# An antibody Fv against a fungal glutathione peroxidase

We start with an antibody Fv that sits against a fungal glutathione peroxidase using loops from both its heavy and light chains. Every structure and outcome here is a computed prediction, untested by experiment.

The target: MAAKQAAEKLISSHKVAVFSKTYCPYCHKTKSTLQGLNVPNVGILELDTESNGSDIQAYLKDKTGQNSVPNVFINGKHIGGNSDLQDLHSKGELQKLIAA

The starting design: VH: QVQLVQSGAEVKKPGSSVKVSCKASGGSISNYPISWVRQAPGQGLEWMGWIIRILRVTNYAQKFQGRVIITADESSNTAYMELNSLKSEDTAVYYCAKGDGPFTFGDDDDLTFALGIWGQGTMVTVSS VL: DIVLTQTPLSLPVSLGDQASISCRSSQSIDDKYDYNEPHWYLQKPGQSPKLLIYKISDRYSGVPDRFSGSGSGTDFTLKISRVEAEDLGVYFCSQTDSDFVTTFGAGTKLELK

Numbering runs sequentially along each chain, without an antibody scheme. Heavy W50, I52, L55, F103 and L111 gather around target P25, while light F100 lies along target Y23 through Y26. Salt bridges join heavy D110 to target K29, light K32 to target D84, and light D99 to target K21.

We build each design from the best so far, the reference, and compare the two.

## Heavy I52L

Heavy I52L ranks better than the start and becomes the reference. Both side chains rest on target P25 from CDR-H2. Leucine branches farther from the backbone and may fit the proline ring more comfortably. The contacts alone don't explain the gain, since heavy L111 loses its backbone hydrogen bond to target Y26 and light K32 loses its salt bridge.

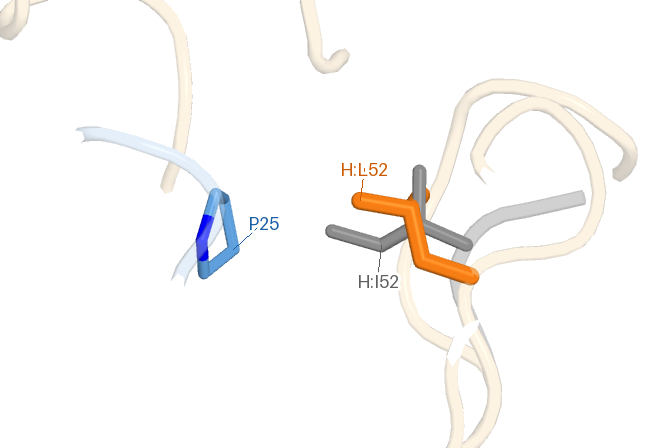
Heavy I52L beside target P25, with the old side chain gray, the new one orange and the target blue. These views use one predicted model apiece and draw its polar contacts as dashes; the text follows the consensus of the predictions, so the two can differ.

## Heavy D100A + L111F

Heavy D100A + L111F scores above the reference, so we keep both CDR-H3 mutations. Heavy position 100 has no lasting contact either way. Phenylalanine retains leucine's contacts with target P25 and Y26, plausibly offering those rings a broader face. Heavy F113 also reaches target P25, and light Y35 reaches target S83. We can't divide the credit between the mutations.

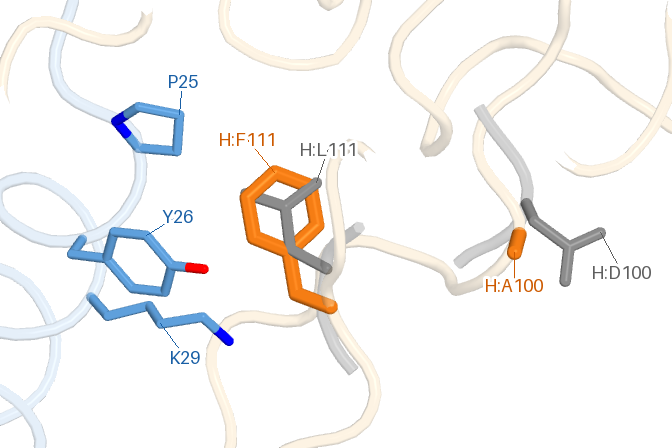
Heavy D100A + L111F, with target P25, Y26 and K29.

## Heavy D108Y + F111R

With heavy D108Y + F111R, the design ranks far worse. The aspartate only grazes target K29, whereas the phenylalanine covers target P25 and Y26; neither replacement finds a stable contact. The pose shifts, and heavy T104, F105 and F113 lose contacts too, suggesting that much of CDR-H3 is disturbed.

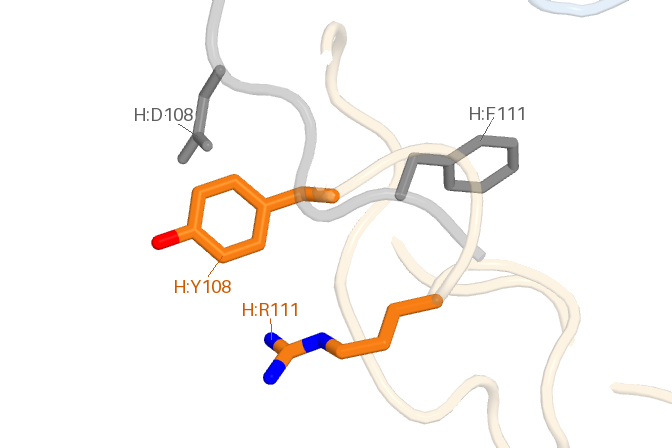
Heavy D108Y + F111R, with the old binder laid onto the new pose and no target residue close enough to draw.

## Heavy F111D

Heavy F111D alone scores far below the reference. Aspartate touches and hydrogen-bonds to target Y26 but leaves target P25. Light Y35 also loses target S83, and light S98 loses target S68. A new hydrogen bond apparently cannot replace a broad nonpolar surface here.

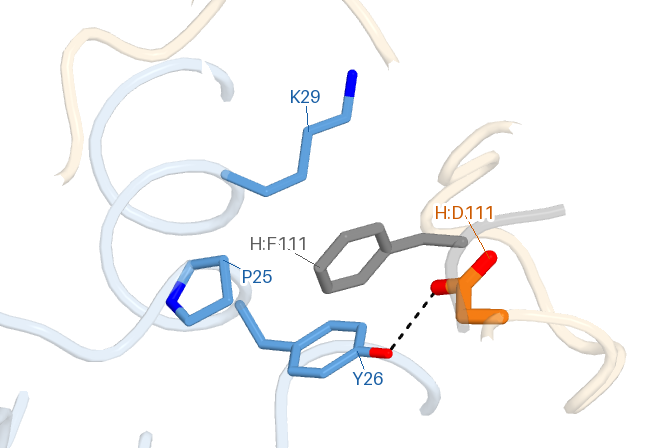
Heavy F111D near target P25, Y26 and K29.

## Heavy R53P + light P38L

Heavy R53P + light P38L ranks better and gives us a new reference. These CDR-H2 and CDR-L1 positions make no consistent target contact, before or after. Elsewhere, light Y33 gains target G65, while light Y35 releases target S83. Because proline restricts the backbone, adding or removing it may reshape these loops, but the contacts leave the cause open.

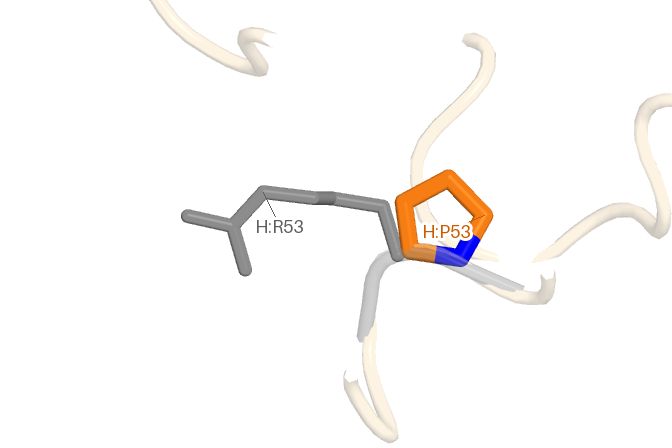
Heavy R53P, with no target residue near enough to show.

## Light Y33P + F100Y

Light Y33P + F100Y scores below the reference. In CDR-L1, the tyrosine lies against target G65, Q66 and H78, with a backbone hydrogen bond to target S68. Proline trades all that for a backbone bond to target S83, and light K32 regains its salt bridge. In CDR-L3, the new tyrosine still spans target Y23 through Y26, although heavy W50 loses target Y23. Either the missing ring or the added hydroxyl could be responsible.

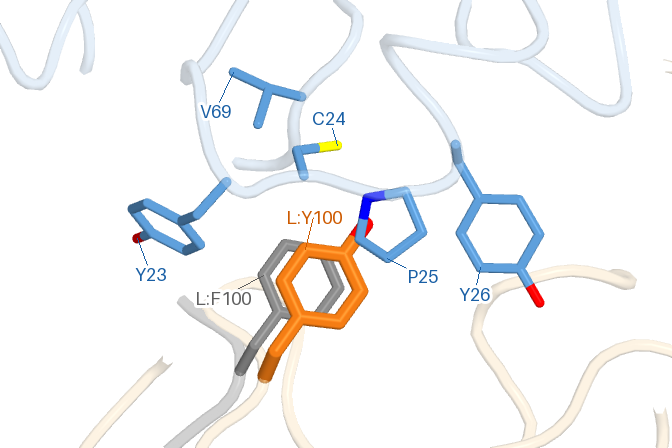
Light F100Y among target Y23, C24, P25, Y26 and V69.

## Heavy F105Y + light Y35E

Heavy F105Y + light Y35E ranks about level, and the reference stays. The heavy tyrosine keeps target H28 and S32 and adds target K29. The light glutamate still touches target Y26 but lacks the original hydrogen bond to the target V69 backbone. Both mutations may be neutral, or their effects may cancel.

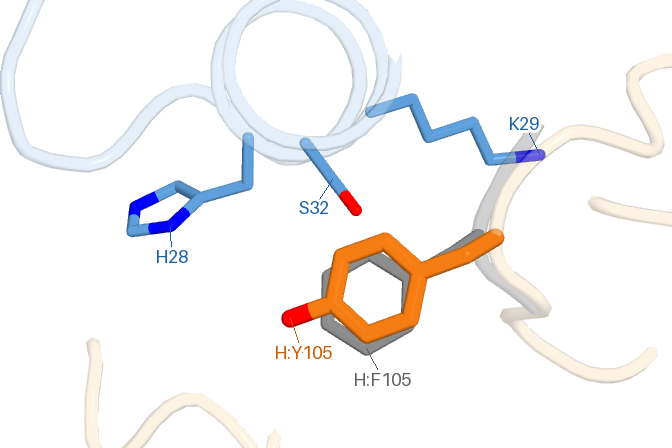
Heavy F105Y with target H28, K29 and S32.

## Heavy W50F + T104W

Next comes heavy W50F + T104W, which ranks far worse. At heavy position 50, tryptophan covers target Y23 and P25, while the smaller phenylalanine merely brushes that tyrosine. At heavy position 104, the backbone hydrogen bond to target K29 disappears, and the bulky new ring finds no lasting partner. Either loss could matter.

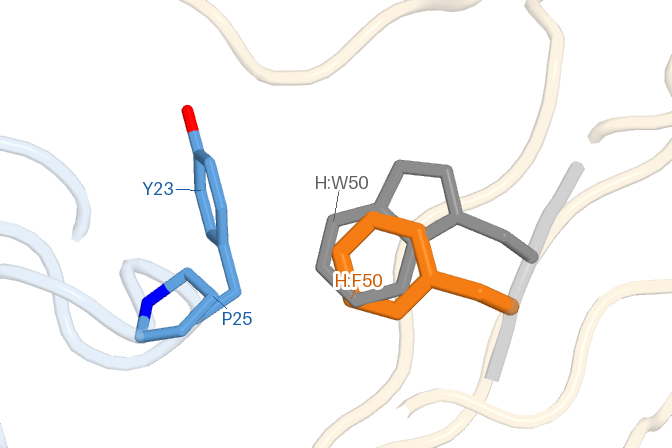
Heavy W50F beside target Y23 and P25.

## Heavy L55Y + light S98D

Heavy L55Y + light S98D scores far below the reference. Leucine spans target P25 and H28, but tyrosine keeps only the histidine. The light aspartate touches target S68 just as serine does, so its cost, if any, may come from bringing charge into the interface. A new hydrogen bond from heavy D107 to target H89 doesn't rescue the design.

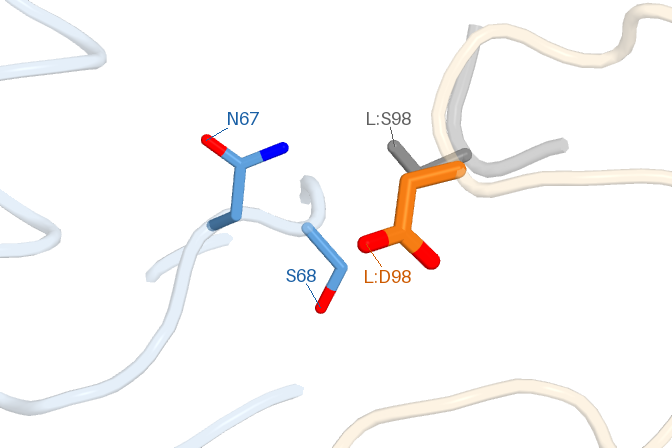
Light S98D near target N67 and S68.

## Heavy L52R + L55I

The design with heavy L52R + L55I ranks far worse. In the reference, both leucines touch target P25, and heavy L55 also meets target H28. The variant can't be placed reliably, so its contacts are unknown. A long, charged arginine in this nonpolar cluster is a plausible culprit, but it isn't tested alone.

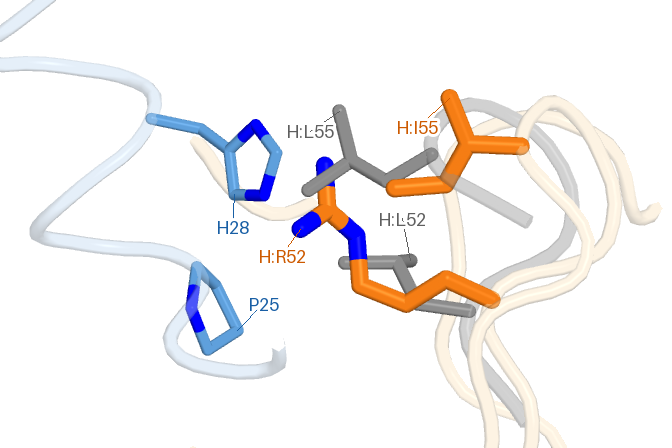
Heavy L52R + L55I laid onto the earlier design's pose, with target P25 and H28.

## Heavy G106N + F111K

Heavy G106N + F111K scores far below the reference. Glycine makes backbone hydrogen bonds to target N82 and Q86; asparagine only skims target K29, perhaps because it cannot adopt the same backbone shape. Lysine gives up the phenylalanine's contacts with target P25 and Y26. As with arginine and aspartate, charge seems poorly suited to heavy position 111.

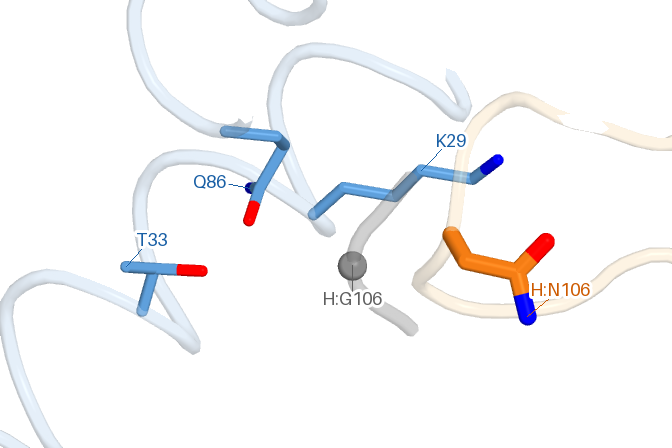
Heavy G106N with target K29, T33 and Q86.

## Heavy L52I + light F100W

Heavy L52I + light F100W ranks worse. Isoleucine still meets target P25, and tryptophan still follows target Y23 through Y26, but heavy W50 loses target Y23. Since the heavy mutation undoes an earlier gain, we can't pin the decline on the larger ring.

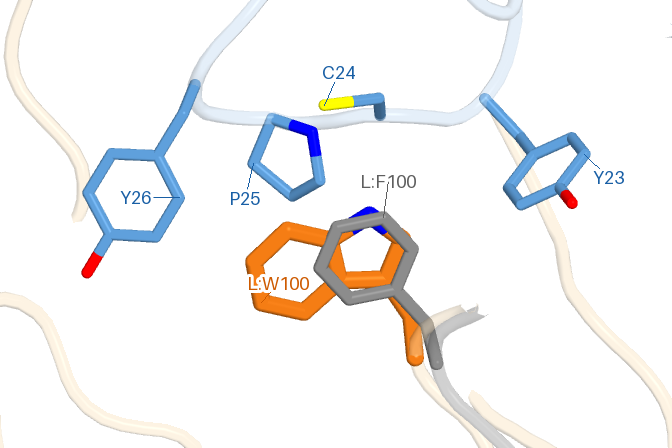
Light F100W along target Y23, C24, P25 and Y26.

## Heavy L55N

By itself, heavy L55N scores far below the reference. Asparagine replaces leucine's packing against target P25 and H28 with a hydrogen bond to that histidine, and heavy W50 slips off target Y23. The side chains are similar in size, which suggests that nonpolar character is what counts.

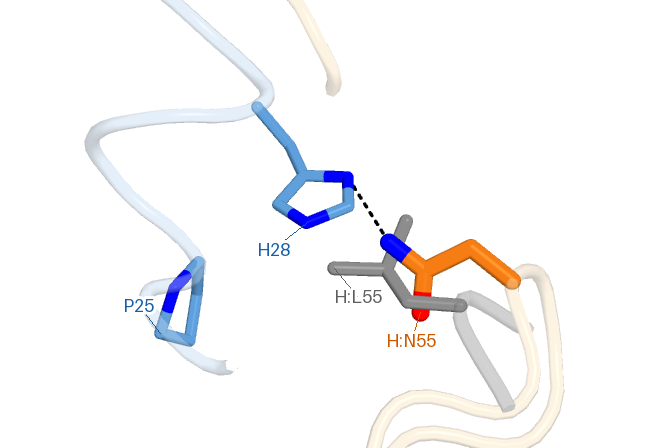
Heavy L55N beside target P25 and H28.

## Light Y35W

Light Y35W ranks worse than the reference. Tryptophan stays against target Y26 but loses the hydrogen bond to the target V69 backbone, and light Y33 leaves target G65. The glutamate design also lacks that bond yet ranks about level, albeit with a second mutation, so bulk may be the better explanation.

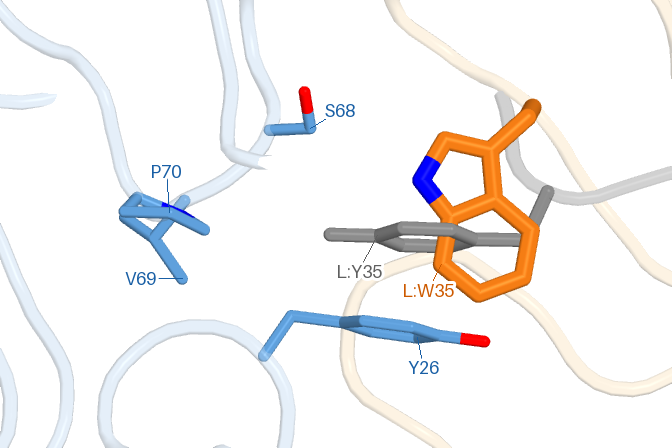
Light Y35W among target Y26, S68, V69 and P70.

## Heavy V57D + light F100W

Heavy V57D + light F100W scores far below the reference. Both original residues touch target Y23, with the phenylalanine continuing to target Y26, but the variant has no trustworthy placement. The other design carrying light F100W falls less, hinting that aspartate is costly beside target Y23, though nothing isolates it.

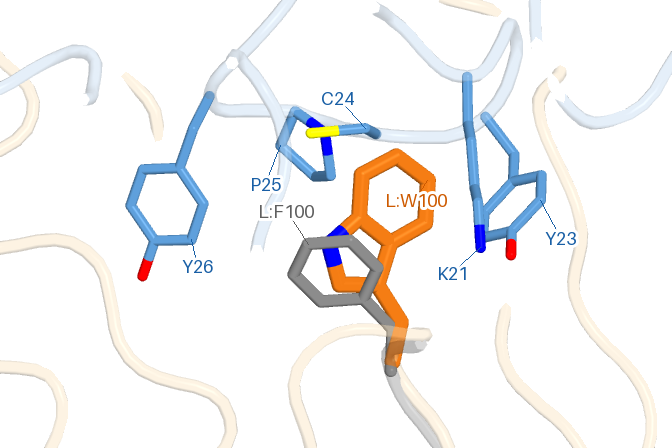
Light F100W laid onto the earlier design's pose, with target K21, Y23, C24, P25 and Y26.

## What this target wants

The best design carries heavy I52L + R53P + D100A + L111F and light P38L. It ranks far better than the start, and its interface is predicted with confidence.

Its sequence: VH: QVQLVQSGAEVKKPGSSVKVSCKASGGSISNYPISWVRQAPGQGLEWMGWILPILRVTNYAQKFQGRVIITADESSNTAYMELNSLKSEDTAVYYCAKGAGPFTFGDDDDFTFALGIWGQGTMVTVSS VL: DIVLTQTPLSLPVSLGDQASISCRSSQSIDDKYDYNELHWYLQKPGQSPKLLIYKISDRYSGVPDRFSGSGSGTDFTLKISRVEAEDLGVYFCSQTDSDFVTTFGAGTKLELK

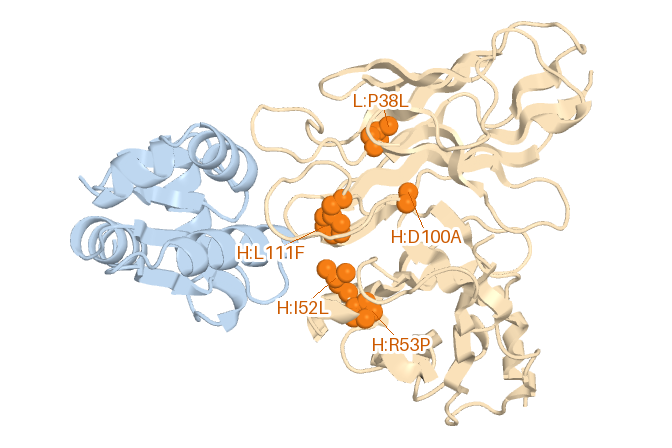
The final complex, with the target pale blue, the binder pale orange and side chains that differ from the start as orange spheres.

The predictions favor a nonpolar cradle around target Y23, P25 and Y26: leucines at heavy 52 and 55, and aromatic rings at heavy W50, heavy F111 and light F100, supported by heavy V57, F103 and F113. Single mutations make the case clearest at heavy 52, 55 and 111.

Around that core, the favored design keeps light Y33 against target G65, Q66 and H78, and the salt bridge from light D99 to target K21. It also keeps small residues at heavy T104 and G106, where backbone hydrogen bonds reach target K29, N82 and Q86.

The predictions argue against charged or polar replacements within the cradle, even ones that gain a hydrogen bond, and against extra bulk at light 35. Loop positions that don't touch the target may still be worth varying.